Antibody Fv design against the regulatory protein zeste of Macrosiphum euphorbiae

The target is the regulatory protein zeste from the aphid Macrosiphum euphorbiae, possibly a single domain of it. The site poses a mixed chemical problem. Its helices offer acidic and polar side chains with only a few greasy ones between them, and its loops add exposed backbone, prolines and a lysine. A binder has to bury the greasy spots, answer the negative charge and satisfy the polar groups, all at once. The structures and binding effects on this page are computed predictions; none of them was measured, and whether any design really binds is unknown.

Target sequence: MNPPKKFKGKSVTFEQKQTLVSFKQEHPELHKGKFSPSFTSKHSKDLWTQISNELNSIVGATKDPSKWKKCWIDLKSNTKSKSAEIKKNSGKTGGGMNESEELEDLENQILVII

Starting design, an antibody Fv: VH: DVQLQESGPSLVKPSQTLSLTCSVTGDSLRVFIWSWIRKFPGNRLEYMGFVFNKRFTSYNPSLKSRISITRDTSKNQYYLDLNSVTTEDTATYYCANNPREYWGQGTLVTVSA VL: DIVLTQSPATLSVTPGNSVSLSCRASQSEDEQAHWYQQKSHESPRLLIKYVWERASGIPSRFSGSGSGTDFTLSINSVETEDFGMYFCQQKGEQPLTFGGGTKLEIK

Computed backbone of the complex, before any changes:
């Protein structure tokens, strides 16, 4: 019997999300343009590879580096959309969305990065 | 590439706080999560917890009231504080990354009167 | 907590022979069994991750198998450098836990 090639892991946990956000906080160079094209590109790939291995050792999902990068992109996009909707609702003159909707602590951490 | 080294006292009295330091040298790009694991006499291993930055730590619930894992990025050092120790905390303490690819040599801490 | 029970506690073997080390979990952990080796006076080393996958640099004589609650580390043709402690670990549930270890020693 051949061993399975892939594992079906659990959903991404809060611990994994927080760790990923903290990684982005610690590496602001990943948000800037490149200073040395060959070094910066390889450096970025190495960083994503290393944090992906560490994320996979935390209880939760198991993903390759590209899928963890997509996870970050989705967290960022969802946070931007939620923030924009909250601002739009606070500017309405009539009945609108629930004004008590607020960003969670993790989402506020994300907005500081982006 | 990356080397981890534990340091601190080898003898601690009951009820005191055990404080250890993990010093990291080499390519720190390969280590983002810092964990502590201990090995008791009789070869039982226990995962204690990890830190990424001040905002996020994860601790073994059995230690939650007594453990603190912190970092000082300016010194590239990580710390373990375990309060109110007893003789049952006698163990070899290791720092390691996640996924535990890099381990320190371990430091034996004996808790005795 | 998930309890991992390793057996036997000690396994004596003549170099060249093959052995199997057992790890049984208190709950089903189909994808989350991992194995470490610790030789005398050394730190632990990751051998097998996710039941089957050898870690980088691990010789092919080491293999993992199992499902559900029962997992096995196999060493084909044990070499003298293989003697030491072997631990299984689960990642399926917090807190992460290790088995009690199997000591592999020369017969």
């Amino acid at each position: 019997m051949n061993p399975p090639k892939k594992f079906k892991g659990k959903s991404v946990t809060f611990e994994q999300k927080q760790t990923l956000v903290s990684f982005k906080q610690e590496h602001p160079e990943l948000h800037k343009g490149k200073f040395s094209p060959s070094f910066t590109s390889k450096h970025s790939k190495d960083l994503w590879t290393q944090i992906s291995n560490e994320l996979n050792s935390i209880v939760g999902a198991t993903k390759d580096p590209s899928k963890w990068k997509k996870c970050w992109i989705d967290l960022k996009s969802n946070t931007k959309s939620k923030s924009a909707e909250i601002k739009k609702n606070s500017g309405k003159t009539g009945g609108g969305m629930n004004e008590s909707e607020e960003l969670e602590d993790l989402e506020n951490q994300i907005l500081v990065i982006i | 590439d990356v080397q981890l080294q534990e340091s601190g006292p080898s003898l601690v009295k009951p009820s005191q706080t055990l404080s250890l330091t993990c010093s990291v040298t080499g390519d720190s790009l390969r280590v983002f999560i810092w964990s502590w694991i201990r090995k008791f006499p009789g070869n039982r291993l226990e995962y204690m917890g990890f830190v990424f930055n001040k905002r996020f730590t994860s601790y073994n619930p059995s230690l939650k009231s007594r453990i603190s894992i912190t970092r000082d990025t300016s010194k590239n050092q990580y710390y373990l504080d375990l309060n109110s120790v007893t003789t049952e905390d006698t163990a070899t303490y290791y720092c390691a990354n996640n996924p535990r690819e890099y381990w320190g040599q371990g430091t034996l801490v004996t808790v005795s009167a | 907590d998930i309890v991992l029970t390793q057996s036997p506690a000690t396994l004596s073997v003549t170099p060249g022979n093959s052995v199997s080390l057992s790890c049984r979990a208190s709950q089903s952990e189909d994808e989350q069994a991992h194995w470490y080796q610790q030789k005398s006076h050394e730190s632990p080393r990751l051998l097998i991750k996710y039941v089957w996958e050898r870690a980088s640099g691990i010789p092919s004589r080491f293999s993992g198998s199992g499902s559900g609650t029962d997992f096995t580390l196999s060493i084909n043709s044990v070499e003298t450098e293989d003697f030491g402690m072997y631990f299984c670990q689960q990642k399926g549930e917090q807190p992460l836990t290790f088995g009690g270890g199997t000591k592999l020693e020369i017969k």

Numbering runs sequentially along each chain. Binder residues carry the prefix H: or L:, and residues without a prefix belong to the target. On the helices, E15, E26 and E54 supply negative charge, Q18, T19, S22 and Q50 are polar, and F23 and I51 are greasy. The loops contribute K10, I58, V59 and the prolines P3 and P4. In the starting model, the heavy chain covered the helices with H:F32 and H:I33 from CDR-H1 and H:F50, H:F52 and H:F56 from CDR-H2. In the light chain, L:K91 of CDR-L3 hydrogen-bonded to the backbone of N56 and I58.

The first design combined H:V31→G in CDR-H1 with H:R100→Q in CDR-H3. Its affinity, set against the starting design, was predicted to come out far behind. H:V31 had only grazed E54, and H:R100 had only grazed S57. The model gave no trustworthy pose for the new pair, so the new contacts cannot be read. Glycine has no side chain to offer, which may have contributed, but the two substitutions were not separated. The starting design remained the best design so far.

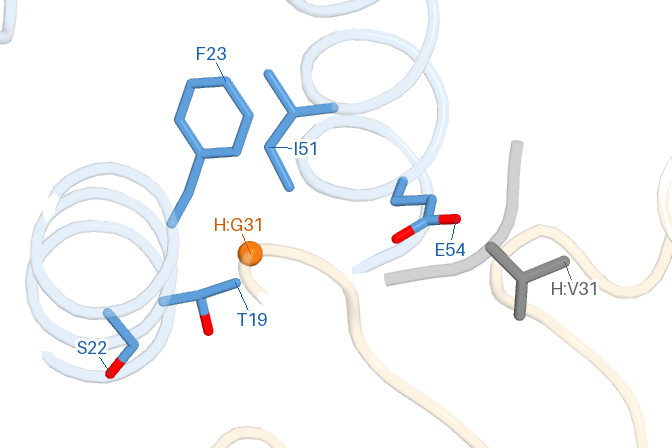
H:V31→G, laid onto the earlier design's pose, with the new residue orange, the old one gray and target residues T19, S22, F23, I51 and E54 blue. In every panel, a dashed line is a polar contact in that particular model; some don't hold up in repeat predictions, and the text doesn't count them.

The next design carried H:I33→T in CDR-H1 and L:A55→M in CDR-L2. It was modelled as a binder likely much looser than the best design so far, which stayed in place. H:I33 had lain against T19, E54 and I58, with its backbone hydrogen-bonded to E54, whereas L:A55 had no steady contact. The variant's pose was too uncertain to interpret. Threonine is smaller and more polar than isoleucine, so poorer cover of I58 is a plausible cost.

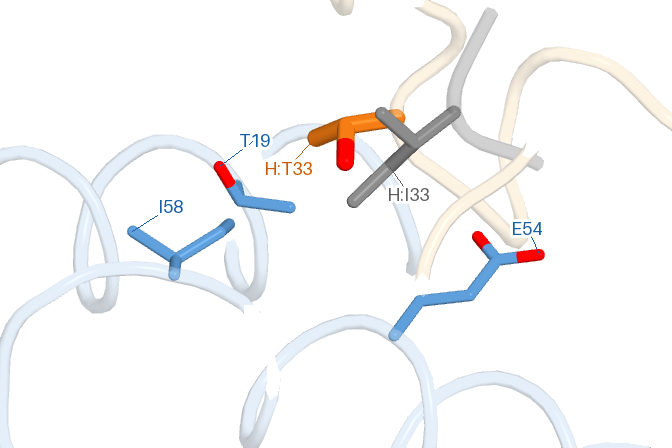
H:I33→T, laid onto the earlier design's pose, near T19, E54 and I58.

Two neighbours in CDR-H1 changed next, H:L29→I and H:R30→Q. With both in place, predicted binding to the target was far weaker than for the best design so far, and neither was kept. H:L29 had not touched the target steadily, and H:R30 had made only light contact with Q50 and E54. No reliable pose came out for the variant. Glutamine lacks arginine's positive charge, a possible loss beside acidic residues, but such slight contacts do not explain so large a drop.

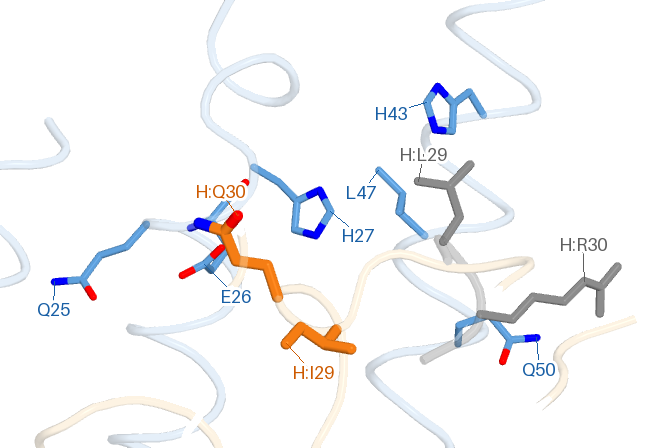
H:R30→Q and H:L29→I, laid onto the earlier design's pose, near Q25, E26, H27, H43, L47 and Q50.

Four heavy-chain substitutions followed together: H:F32→R in CDR-H1, H:N53→T and H:F56→V in CDR-H2, and H:R100→Q in CDR-H3. As a result, affinity toward the target was predicted to be gained, by a large margin. H:F32 had covered F23, H27, Q50, I51 and E54; H:R32 gave up most of that for a salt bridge with E54. H:T53 hydrogen-bonded to S22 and rested on E26, where H:N53 had only brushed both. H:V56 touched Q18 and T19 in place of E15 and Q18, and H:Q100 had no steady contact. Opposite charges meeting at E54 may account for part of the gain, but no substitution was tested alone. All four were carried forward in the new best design so far.

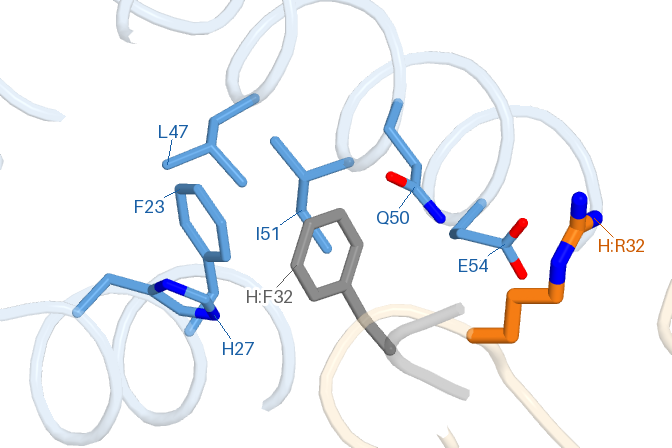
H:F32→R near F23, H27, L47, Q50, I51 and E54.

On that background came H:I33→K in CDR-H1, H:S58→H in CDR-H2, L:Y50→S in CDR-L2 and L:L96→W in CDR-L3. The affinity of this design, set against the best design so far, was predicted to come out far behind, so none was kept. H:I33 had covered E54 and I58, H:S58 had hydrogen-bonded to E15, and L:Y50 had reached the backbone of N56, while L:L96 only skimmed V59. The model did not settle on a dependable pose. Lysine's charge could suit E54 but not greasy I58, which is one possible cost among four changes.

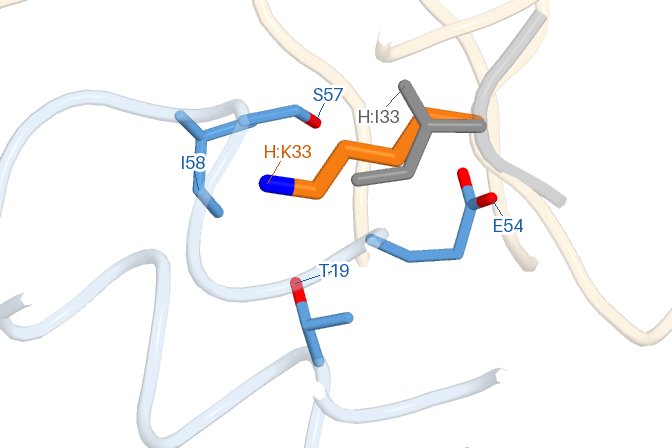
H:I33→K, laid onto the earlier design's pose, near T19, E54, S57 and I58.

The next design held H:R30→K in CDR-H1, H:F50→L and H:F52→I in CDR-H2, and L:K91→N in CDR-L3. It was computed to be a binder likely much looser than the best design so far, which was left unchanged. Before the change, H:R30 hydrogen-bonded to the backbone of E26, H:F50 covered I58, and H:F52 lay among T19, S22, F23 and I51. L:K91 reached the backbone of N56 and I58. The variant's own contacts could not be placed with confidence. Asparagine is shorter than lysine and uncharged, so it may not have replaced those loop contacts.

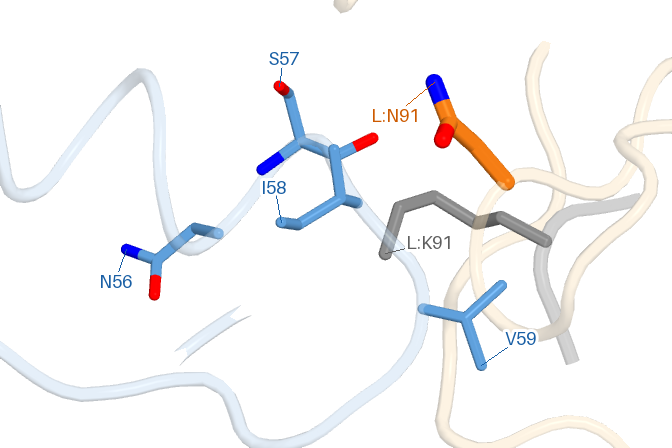
L:K91→N, laid onto the earlier design's pose, near N56, S57, I58 and V59.

H:F50→V in CDR-H2 was then paired with L:E31→Q in CDR-L1. With the pair in place, predicted binding to the target was far weaker than for the best design so far, and both were dropped. H:F50 had covered I58, but H:V50 held no steady contact. Position L:31 skimmed F7 before and after. The hydrogen bonds from H:S58 to E15 and from L:Q32 to T62 also disappeared. Valine's smaller side chain probably left I58 uncovered, which makes H:F50→V the likelier source of the loss, though not a proven one.

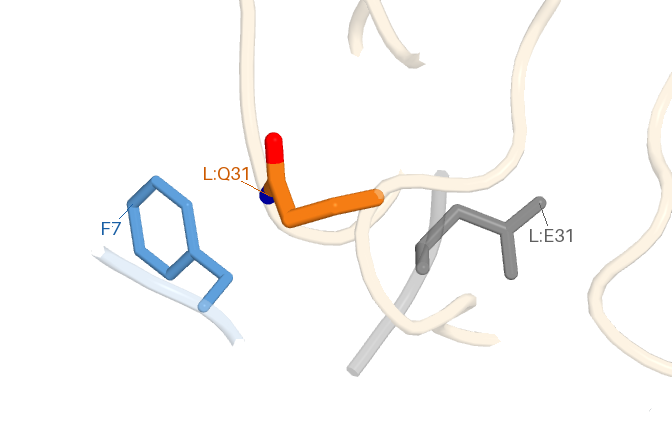
L:E31→Q near F7.

The following design joined H:F52→T and H:V56→I in CDR-H2 with H:P99→S in CDR-H3 and L:D30→Y in CDR-L1. As a result, affinity toward the target was predicted to be lost, and the best design so far stood. H:F52 had filled the space among T19, S22, F23 and I51, and H:T52 only grazed T19. H:I56 kept Q18 but not T19, H:S99 held S57 more loosely than proline had, and L:Y30 still lay on K10. Hydrogen bonds from L:Y50 and L:K91 to the backbone of N56 were missing too. Small, polar threonine is a poor substitute for an aromatic ring beside F23 and I51, a likely part of the loss.

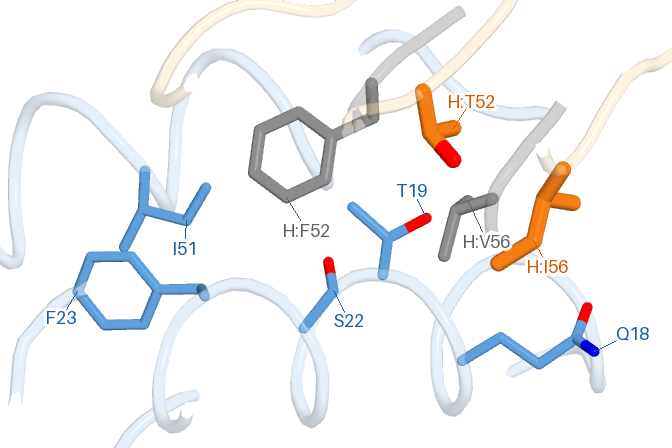
H:F52→T and H:V56→I near Q18, T19, S22, F23 and I51.

Next came H:R30→Y and H:I33→H in CDR-H1, with H:T53→S and H:R55→H in CDR-H2. The affinity of this design, set against the best design so far, was predicted to come out behind, and nothing was carried forward. H:H33 kept the old contacts of H:I33 and added hydrogen bonds to T19 and E54. Elsewhere, H:Y30 lay on E26 without the hydrogen bond H:R30 had made to its backbone, H:S53 kept S22 but lost E26, and H:H55 gave up Q109. The loss of arginine's charge near E26 may have outweighed the gains at H:33, though the four changes cannot be separated.

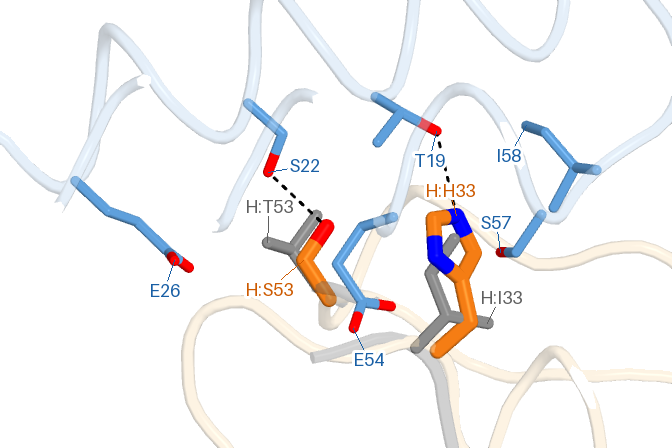
H:I33→H and H:T53→S near T19, S22, E26, E54, S57 and I58.

Another design combined H:T53→Y in CDR-H2 with L:D30→G in CDR-L1 and L:K91→R and L:E93→Y in CDR-L3. It was modelled as a binder likely much looser than the best design so far, which remained. The binder also sat differently on the target. H:Y53 turned from S22 and E26 to E54, and L:R91 left the N56 to I58 loop for a salt bridge with E15 and a backbone contact with F14. L:G30 met S11 through its backbone, and L:Y93 grazed F14. Arginine kept the positive charge but not lysine's loop contacts, so charge alone was probably not enough there.

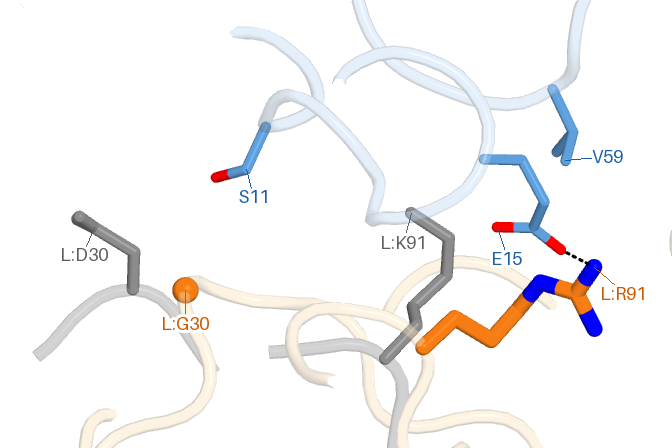
L:K91→R and L:D30→G near S11, E15 and V59, with the old binder laid onto the new pose.

Two substitutions followed, H:K54→E in CDR-H2 and L:G92→Y in CDR-L3. With both in place, predicted binding to the target was stronger than for the best design so far, a plain gain. H:K54 had made no steady contact, and H:E54 came close to E26, a like charge that does not explain an improvement. L:Y92 kept the backbone hydrogen bond to K10 and added its side chain against that lysine, while L:D30 let go of K10 and L:Q32 of T62. The larger surface of tyrosine may have helped, but neither substitution was isolated. Both were carried forward in the new best design so far.

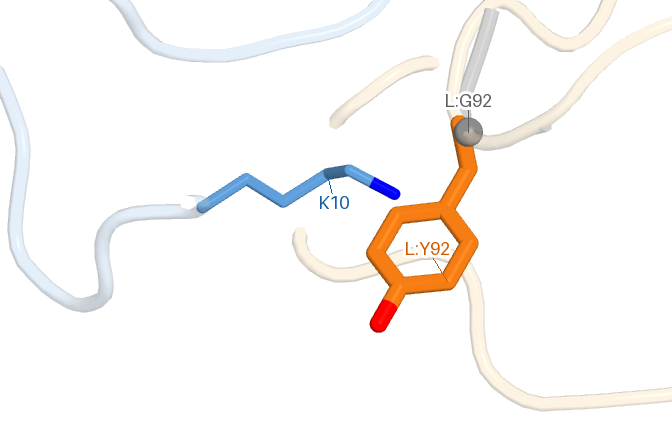
L:G92→Y near K10.

The next four were H:V31→T in CDR-H1, H:V56→H in CDR-H2, L:D30→P in CDR-L1 and L:K91→R in CDR-L3. As a result, affinity toward the target was predicted to be lost, by a large margin, and none was kept. H:V31 had touched Q50, H:V56 had touched Q18 and T19, and L:K91 had again held the backbone of N56 and I58; L:D30 had no steady contact. The new pose was too doubtful to show what replaced them, so the contacts do not single out a cause.

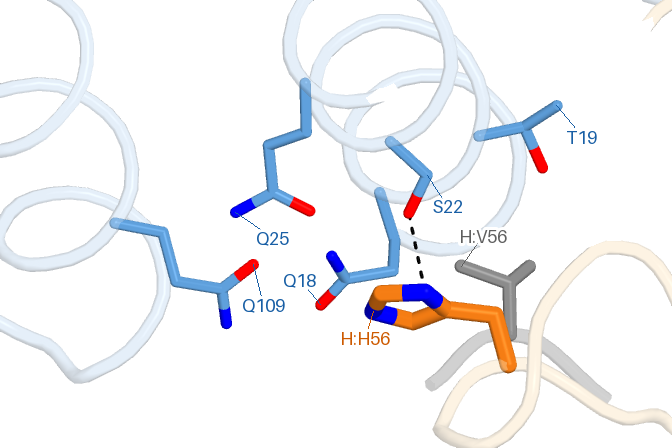
H:V56→H near Q18, T19, S22, Q25 and Q109.

Four light-chain substitutions were then made together: L:W52→S and L:E53→Q in CDR-L2, and L:Y92→G and L:Q94→S in CDR-L3. The affinity of this design, set against the best design so far, was predicted to come out about even, so the best was not replaced. L:S52 lost P3 and P4, L:G92 kept only the backbone hydrogen bond to K10, and L:S94 lost its hydrogen bond to E15. L:E53 had touched nothing steadily, nor did L:Q53. In exchange, L:K91 gained hydrogen bonds to T62 and the backbone of G60, and L:L96 settled on V59. These new contacts may have offset the lost ones.

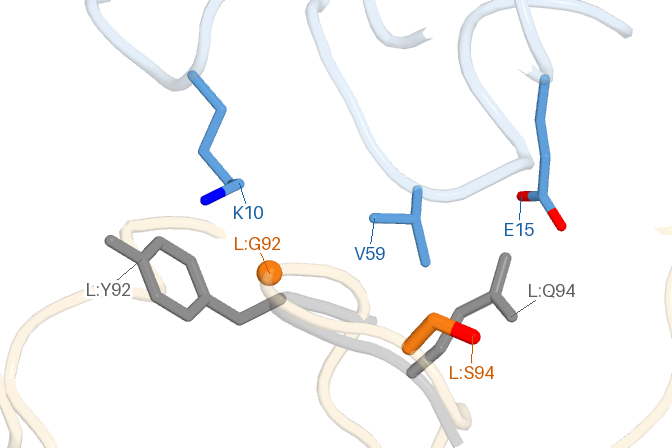
L:Y92→G and L:Q94→S near K10, E15 and V59.

H:V31→F and H:I33→P in CDR-H1 were next combined with H:P99→A in CDR-H3 and L:E31→N in CDR-L1. This was computed to be a binder likely looser than the best design so far, which was kept. H:F31 moved onto E26 and H27, with a backbone hydrogen bond to Q50. H:P33 kept E54 but lost its backbone hydrogen bond there and its cover of I58, and H:A99 touched S57 only lightly. L:31 had no steady contact either way. H:N97 gained a hydrogen bond to E54, but the salt bridge from H:R71 to E26 was gone. That lost charge pairing may be part of the cost.

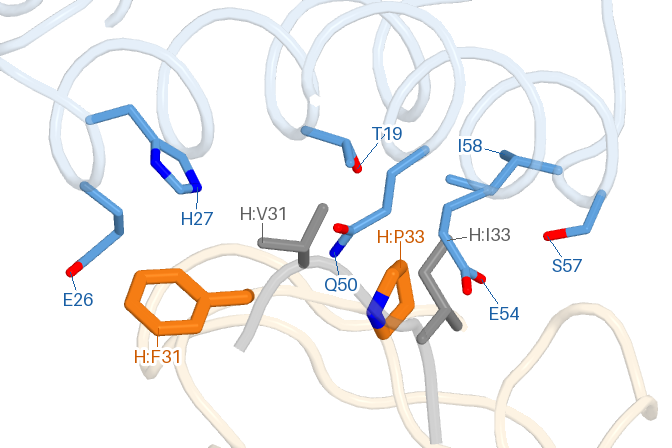
H:V31→F and H:I33→P near T19, E26, H27, Q50, E54, S57 and I58.

Finally, H:V31→G and H:I33→T were placed together in CDR-H1. With both in place, predicted binding to the target was weaker than for the best design so far, and neither was adopted. H:G31 exchanged side-chain contact with Q50 for a backbone hydrogen bond. H:T33 kept the backbone hydrogen bond to E54 and added one from its side chain, but it no longer covered I58. H:N98 also lost its hydrogen bond to the backbone of S57. The extra polar contact probably did not repay the lost greasy surface.

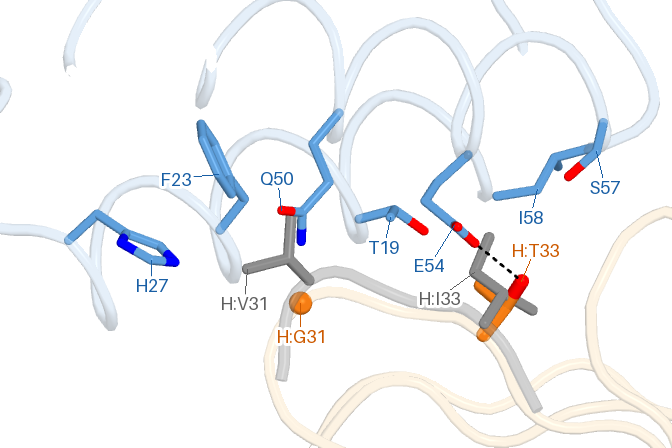
H:I33→T and H:V31→G near T19, F23, H27, Q50, E54, S57 and I58.

The overall best was therefore the design holding H:F32→R, H:N53→T, H:K54→E, H:F56→V, H:R100→Q and L:G92→Y. It was predicted to bind far better than the starting design, with moderate confidence in its modelled interface.

Final design: VH: DVQLQESGPSLVKPSQTLSLTCSVTGDSLRVRIWSWIRKFPGNRLEYMGFVFTERVTSYNPSLKSRISITRDTSKNQYYLDLNSVTTEDTATYYCANNPQEYWGQGTLVTVSA VL: DIVLTQSPATLSVTPGNSVSLSCRASQSEDEQAHWYQQKSHESPRLLIKYVWERASGIPSRFSGSGSGTDFTLSINSVETEDFGMYFCQQKYEQPLTFGGGTKLEIK

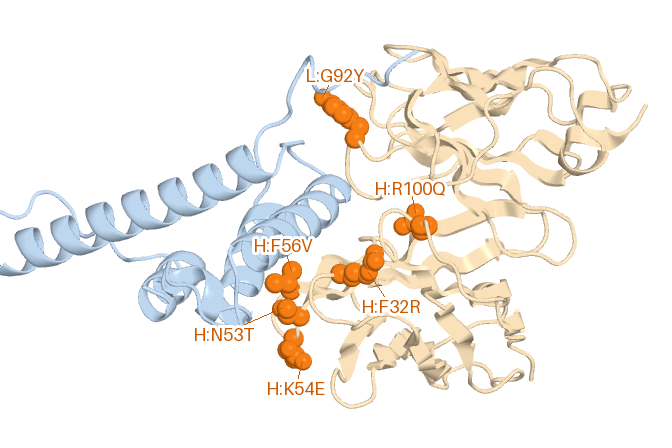
The whole final complex, with the target pale blue, the binder pale orange and the side chains that differ from the start shown as orange spheres.

What this target wants from a binder, as far as the predictions favor anything, is greasy side chains in a few fixed places with positive charge around them. In CDR-H2, they favor phenylalanine at H:50 over I58 and at H:52 among T19, S22, F23 and I51; every smaller replacement fell behind, with the case at H:50 the clearer one. In CDR-H1, they favor isoleucine at H:33, since threonine, lysine, histidine and proline all appeared in weaker designs, even where hydrogen bonds to E54 were added. Valine at H:31 likewise outlasted glycine, threonine and phenylalanine. Arginine suits H:30 and H:32, where the final model pairs it with E26 and E54. Threonine at H:53 and valine at H:56 belonged to the largest gain, and the alternatives tried later did not improve on them. In CDR-L3, lysine at L:91 looks important for holding the backbone of N56 and I58, as asparagine and arginine both came with large losses. Most of these substitutions arrived in company, so each preference is a lead rather than a proof. The parts played by H:E54 and L:Y92 remain open, and the light-chain contacts at L:52, L:92 and L:94 could be trimmed together at little predicted cost. The changes to avoid are shrinking the CDR-H2 aromatics, trading the greasy cover of I58 for polarity, and replacing L:K91, even with another positive residue.